# Editing a nanobody against a bacterial nucleotidyl transferase domain protein

The target was a polymerase nucleotidyl transferase domain-containing protein from Bacteria.

Target sequence: MNGDTKTRAVIKKLVQRLVAGYAPEKIILFGSYAYGRPDADSDIDLLIIKATRERFFDRLDTVRRVTTGTHPHIPFEPIVLTPKEVERRVKAGDQFLSEILQKGEVLYAA

Starting nanobody, numbered sequentially along the chain: QVQLVESGGGSVQPGESLRLSCQASGRISSFFIMAWYRQAPGKQRELVARILSQDTTEYGDSAWGRFTISRDNTRNTVYLQMTSLNVEDTAVYYCNGIGFDPDSEFKAENYWGRGTQVTVSS

Here is the predicted structure of the unmutated complex.
């Protein structure tokens, strides 16, 4: 994991809030904090894998509610997919998702 | 390495009480969730109770109103007080903890005990 001590503490808090309040199957850090060179404008990018019947945009609302107050000065960009959606997209050749699964840093697995 | 060790299981009659304990040892400065799960023969493992760092608790359907989870932060111990036990409570009870891996700092890990048997029979 890349980034300064303050940003790393924010990522740790996000993981704690998501595990406790959303109970996902897996959380994967990707983008510049995982395998790039983050700067002041870099997003915290998380792939959250959660078995859920929530619609795609409702998942984002839930995640943002659960993580309220953890990242006041750092952009946070979650992606929430079900395990079946992950499987389907990988089979369909989704290179973006495949890169996250290959190079991302797993921060939690249930 | 982190270890969770359960104790307090045993055989009791219906209506009796038991208190389970789970002692955490090793490099375990902070679990942000501790929980009890159980697994009866032929059934899936199910949540009994969990406790968060702010003493927020959640109970599974089978435990509601009869079981109480509590935590002693000074001893790194979580307890399950079980009352009004019945035959359906017969199971192996597992301690679970979720905390950050001390070597990676940012990876949250599940830790599991080996379980303790609770048997309720007349």
């Amino acid at each position: 994991m890349n980034g300064d001590t303050k940003t790393r503490a924010v990522i740790k808090k996000l993981v704690q809030r998501l595990v406790a309040g959303y109970a996902p199957e897996k959380i994967i850090l990707f983008g510049s904090y995982a395998y790039g060179r983050p700067d002041a404008d870099s997003d915290i990018d998380l792939l959250i894998i959660k078995a859920t019947r929530e619609r795609f945009f409702d998942r984002l609302d839930t995640v943002r509610r659960v993580t309220t107050g953890t990242h006041p000065h750092i952009p946070f960009e979650p992606i929430v997919l079900t395990p079946k959606e992950v499987e389907r997209r990988v089979k369909a050749g989704d290179q973006f998702l495949s890169e996250i699964l290959q190079k991302g840093e797993v921060l939690y697995a249930a | 390495q982190v270890q969770l060790v359960e104790s307090g299981g045993g055989s009791v009659q219906p209506g009796e009480s038991l208190r389970l304990s789970c002692q955490a040892s090793g490099r375990i400065s902070s679990f942000f969730i501790m929980a009890w799960y159980r697994q009866a023969p032929g059934k899936q493992r199910e949540l009994v109770a969990r406790i968060l760092s702010q003493d927020t608790t959640e109970y599974g359907d089978s435990a509601w109103g009869r079981f109480t989870i509590s935590r002693d932060n000074t001893r790194n111990t979580v307890y399950l007080q079980m009352t009004s036990l019945n035959v359906e409570d017969t199971a192996v009870y597992y301690c679970n903890g979720i905390g950050f891996d001390p070597d990676s700092e940012f990876k949250a890990e599940n830790y599991w005990g080996r379980g303790t048997q609770v048997t309720v029979s007349s």

Every structure and every change in binding described here was computed, not measured.

## Round 1: F100→E/A108→M

The paired CDR3 edits F100→E/A108→M gave a predicted loss against the starting design. Binder F100 had rested on target K12, V15 and Q16, along a helix. Binder A108 had touched target Y108 and shared a backbone hydrogen bond with target L107, on a strand. The variant had no reliable pose, and neither edit could be blamed separately. The starting design remained the template, meaning the best so far and the basis for the next round.

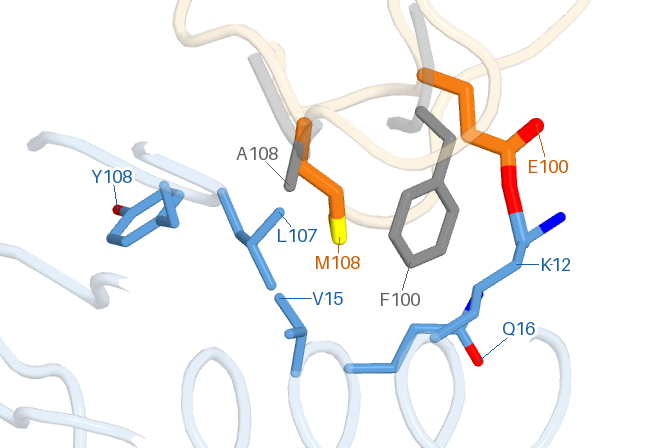
F100→E/A108→M near target K12, V15, Q16, L107 and Y108, with old side chains gray, new ones orange and target residues blue. The close-ups each come from a single predicted structure, whose polar contacts are dashed; the discussion ignores those that don't recur across predictions.

## Round 2: F100→P

F100→P was computed to be strongly unfavorable and was dropped. No convincing bound arrangement remained. Proline probably could not replace the ring's broad contact with target K12, V15 and Q16, and it may also have distorted CDR3.

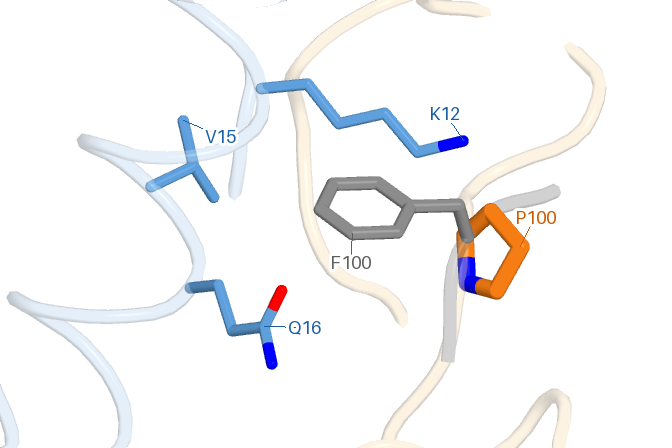
F100→P laid onto the template's pose, beside target K12, V15 and Q16.

## Round 3: I33→W

In CDR1, I33→W brought a large predicted loss, so isoleucine stayed. It had nestled against target V19 and A20, whereas the variant could not be placed with confidence. Tryptophan was plausibly too bulky for that spot.

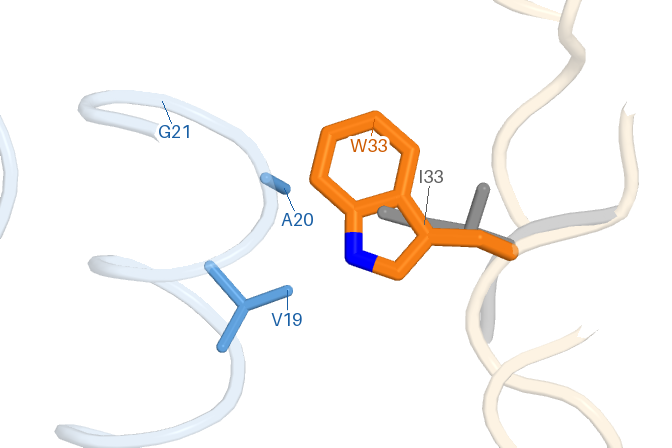
I33→W overlaid on the template's pose, with target V19, A20 and G21.

## Round 4: K107→I

The CDR3 edit K107→I was about level by the score, leaving the template unchanged. Both side chains leaned on target L107, which suggested that lysine's carbon chain and isoleucine served that contact similarly.

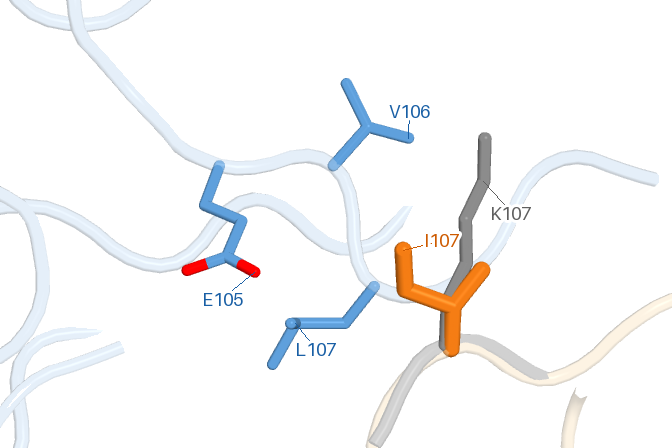
Binder K107→I beside target E105, V106 and L107.

## Round 5: F32→G/R50→Y

F32→G/R50→Y was far inferior by the score and was set aside. In CDR1, F32 had covered target Q16 and V19, while R50 in CDR2 had hydrogen-bonded to the backbone of target A20. Glycine removed the ring, and tyrosine changed the shape and reach of the hydrogen-bond donor. With no dependable pose, their shares of the loss were unknown.

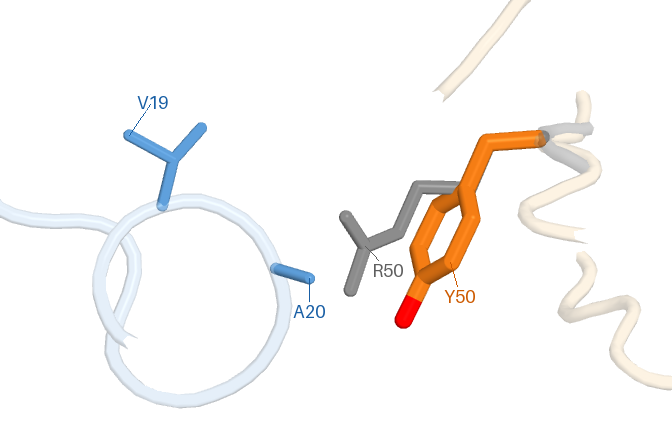
R50→Y laid onto the template's pose, near target V19 and A20.

## Round 6: E105→D

Shortening a CDR3 side chain with E105→D made essentially no predicted difference, and the template kept its glutamate. Binder E105 had only grazed target K12, while the aspartate formed a salt bridge with target R8. Perhaps the cost of taking those charges out of water offset their attraction.

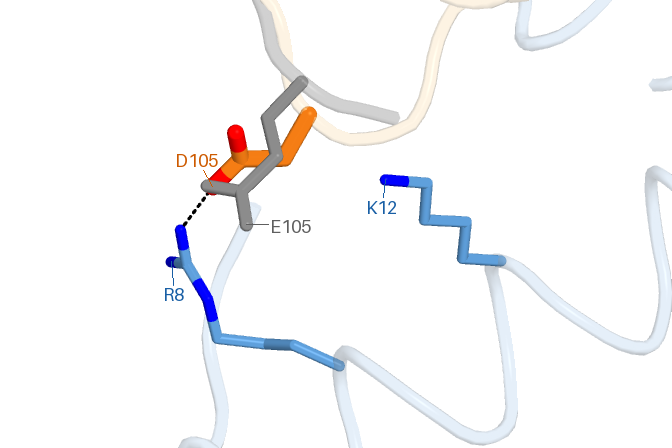
Binder E105→D with target R8 and K12.

## Round 7: F32→L/I33→V

Together, F32→L/I33→V were computed to be unfavorable, and neither was kept. The pose moved, and both smaller CDR1 side chains settled on target A20, giving up their contacts with Q16 and V19.

Binder L52 slid from target A20 to Y22, and binder S53 gained a backbone hydrogen bond with target A20. Meanwhile, binder I98 left target V19, and binder R50 lost its bond to A20 and approached the like-charged target K50. The new contacts apparently did not repay these costs.

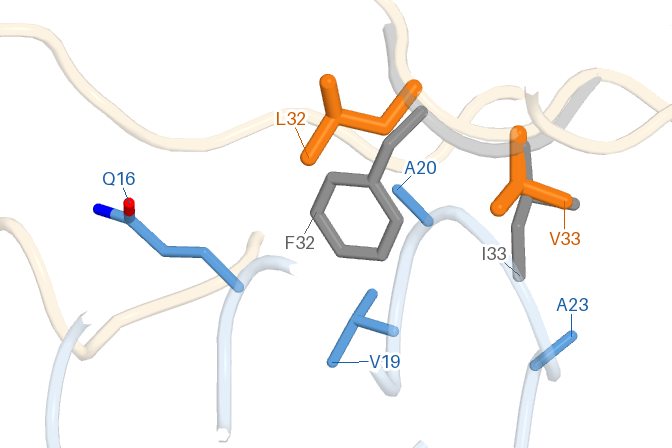
F32→L/I33→V, with the old binder laid onto the new pose, near target Q16, V19, A20 and A23.

## Round 8: L52→W

A large predicted loss followed L52→W in CDR2, and the template stood. Leucine had sat against target A20, but the variant yielded no trustworthy pose. As at binder position 33, there seemed to be little room for tryptophan near this alanine.

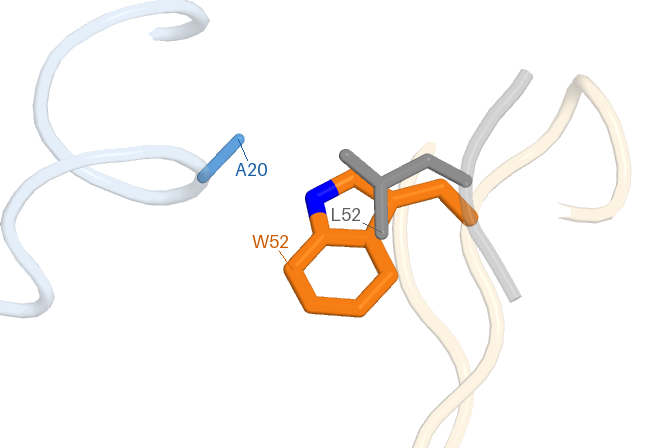
L52→W next to target A20.

## Round 9: F32→S

F32→S was computed to be highly unfavorable and was discarded. The binder's placement became uncertain. A small, polar serine presumably could not cover target Q16 and V19 as the phenyl ring had.

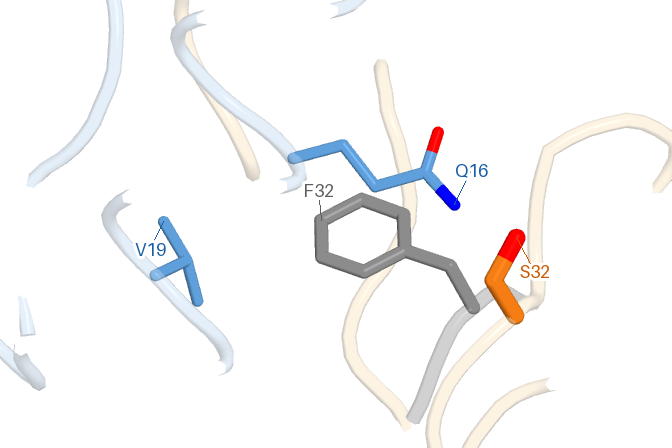
F32→S overlaid on the template's pose, beside target Q16 and V19.

## Round 10: F106→L

In CDR3, F106→L produced a predicted gain and entered the template. Leucine kept the contacts with target M1, R8 and K12 and also reached I11. Its branched side chain may have fitted the nonpolar part of this helix more closely than phenylalanine's flat ring.

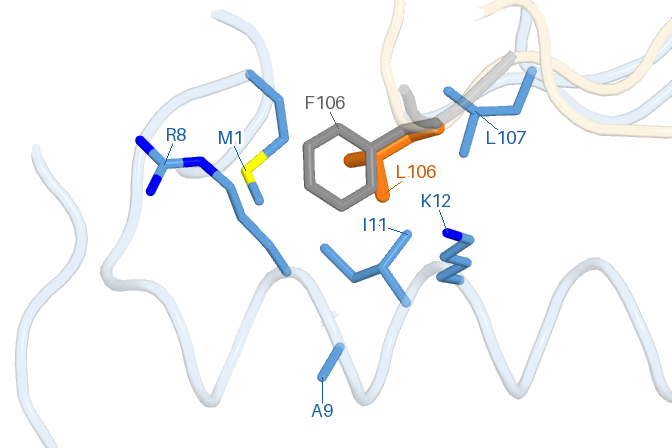
F106→L among target M1, R8, A9, I11, K12 and L107.

## Round 11: F32→L

On its own, F32→L was far inferior by the score, so F32 stayed. Without the ring against target Q16 and V19, no reliable pose emerged. Hydrophobicity alone seemed insufficient here, pointing to a need for phenylalanine's size or flat face. The contacts did not explain why this loss exceeded that of round 7, which had included I33→V and used the earlier template.

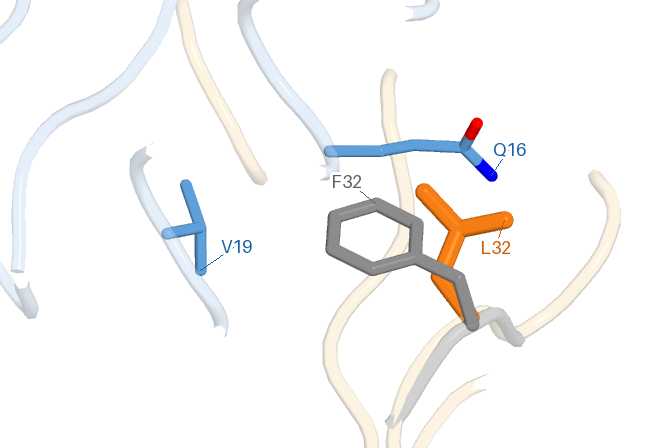
F32→L laid onto the template's pose, with target Q16 and V19.

## Round 12: L106→Y

L106→Y was computed to be favorable and was carried forward. Tyrosine retained the contacts with target M1, R8, I11 and K12 and extended to target E105 and L107 on the strand. It also formed hydrogen bonds to the backbone of target M1 and to target E105.

Next door, binder K107 now lay against target E105 and made a salt bridge with it. A ring tipped with a hydroxyl seemed well suited to a site that offered both nonpolar surface and polar partners.

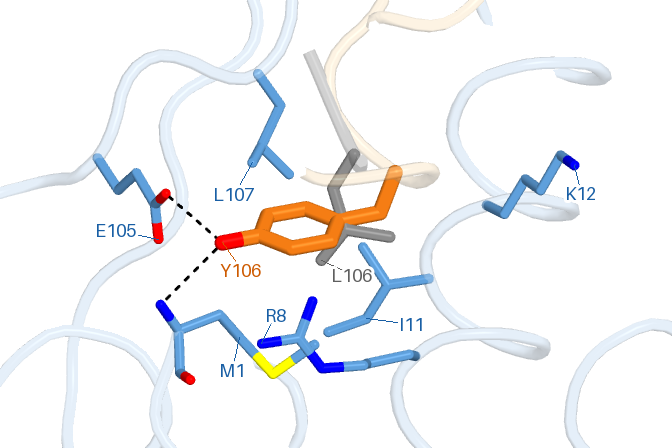
L106→Y among target M1, R8, I11, K12, E105 and L107.

## Round 13: F100→W/E109→L

The CDR3 pair F100→W/E109→L was superior by the score, and both edits joined the template. Tryptophan lay on target K12, V15 and Q16, as phenylalanine had, and its larger ring may have covered them more fully. Binder position 109 had no persistent target contact before or after, though removing its charge could have mattered indirectly. Neither edit was tested alone, so the credit belonged to the pair.

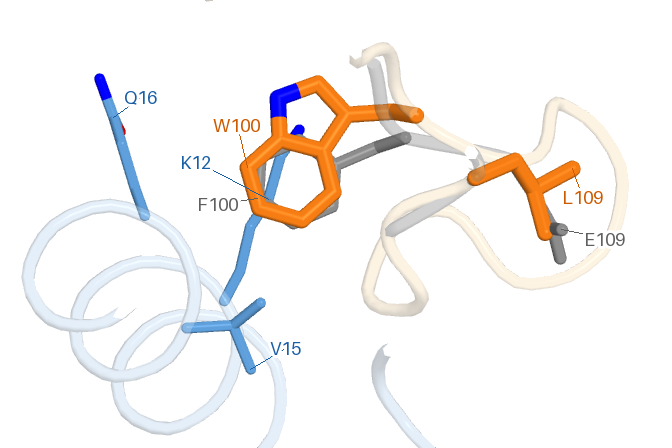
F100→W/E109→L with target K12, V15 and Q16.

## Round 14: Y106→L

Returning to leucine with Y106→L led to a predicted loss, and tyrosine was retained. Leucine touched target M1, R8, I11 and K12 but lacked tyrosine's hydrogen bonds and its reach to the strand. Binder K107 also lost its salt bridge with target E105. A new one between binder E105 and target R8 was apparently not enough to compensate.

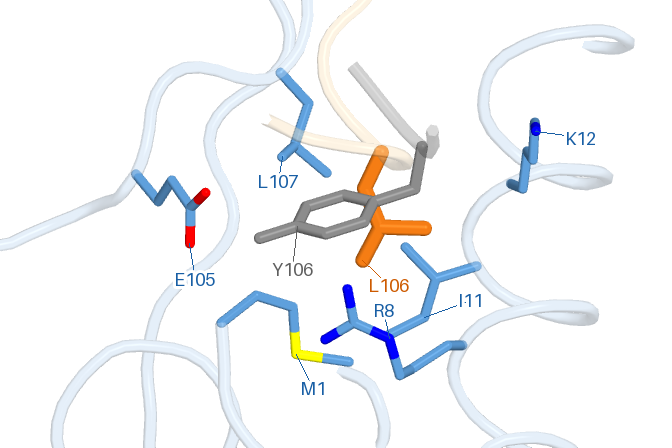
Y106→L beside target M1, R8, I11, K12, E105 and L107.

## Round 15: Y106→F

Y106→F, which removed only the hydroxyl, was computed to be strongly unfavorable and was not adopted. The ring still met target M1, R8 and K12, but its hydrogen bonds and strand contacts vanished. Binder K107 also came away from target E105 and L107. The hydroxyl thus appeared to hold this stretch of CDR3 against the strand. Without it, the ring fared worse than leucine, as it had in round 10.

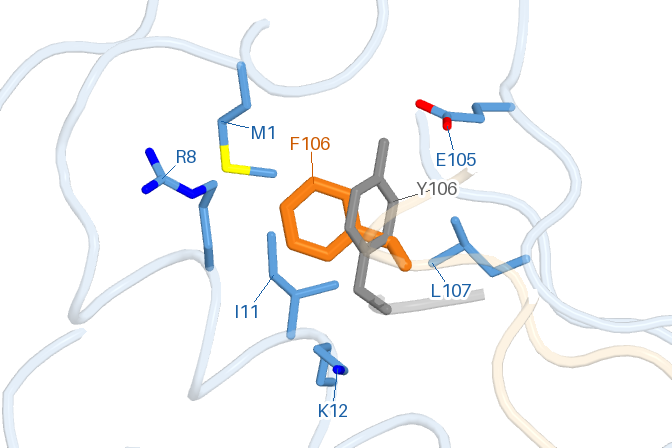
Y106→F beside target M1, R8, I11, K12, E105 and L107.

## Round 16: Y106→L/N110→P

Combining Y106→L/N110→P caused a large predicted loss, leaving the template as it was. Leucine again gave up tyrosine's hydrogen bonds, and binder K107 again parted from target E105. Proline touched target A110 as asparagine had, but binder A108 lost contact with target Y108. Since Y106→L alone had cost less, proline probably added to the damage, perhaps by constraining the CDR3 backbone.

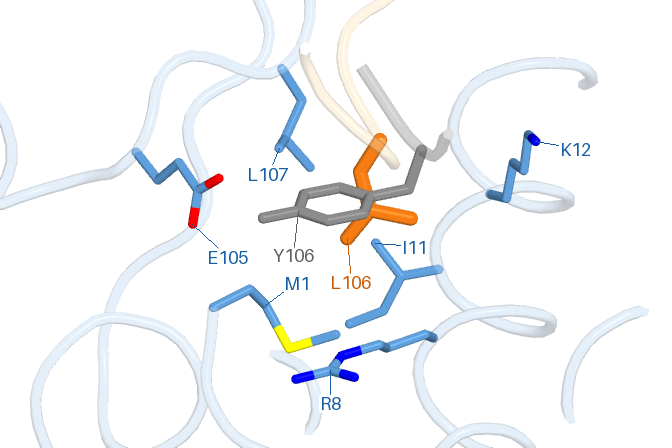
Y106→L with target M1, R8, I11, K12, E105 and L107.

## The final design: F100→W/F106→Y/E109→L

The best design was the template from round 13. It was far superior to the start by the score, and its interface was predicted with confidence.

Final sequence: QVQLVESGGGSVQPGESLRLSCQASGRISSFFIMAWYRQAPGKQRELVARILSQDTTEYGDSAWGRFTISRDNTRNTVYLQMTSLNVEDTAVYYCNGIGWDPDSEYKALNYWGRGTQVTVSS

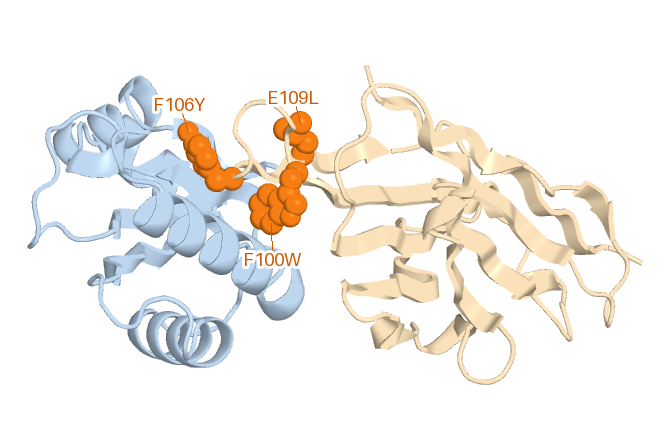
The whole final complex, with the target pale blue, the binder pale orange and the side chains from F100→W/F106→Y/E109→L as orange spheres.

## What the predictions favored

The predictions favored a CDR3 that spanned the target's helix and strand. The clearest preference was for tyrosine at binder position 106, hydrogen-bonded to target M1 and E105, ahead of leucine and then phenylalanine. Binder position 100 suited a large aromatic over target K12, V15 and Q16, with tryptophan favored in combination with binder L109. Along the strand, binder A108 supplied a backbone hydrogen bond to target L107, and binder K107 paired with target E105, although isoleucine had done as well before that bridge formed.

Around target V19 and A20, the predictions favored the binder's original residues: aromatic F32, medium-sized hydrophobic I33 and L52, and the hydrogen-bond donor R50, which was never edited alone. The edits to avoid were smaller side chains at binder position 32, tryptophan at 33 or 52, proline at 100 and probably at 110, and removal of the hydroxyl at 106.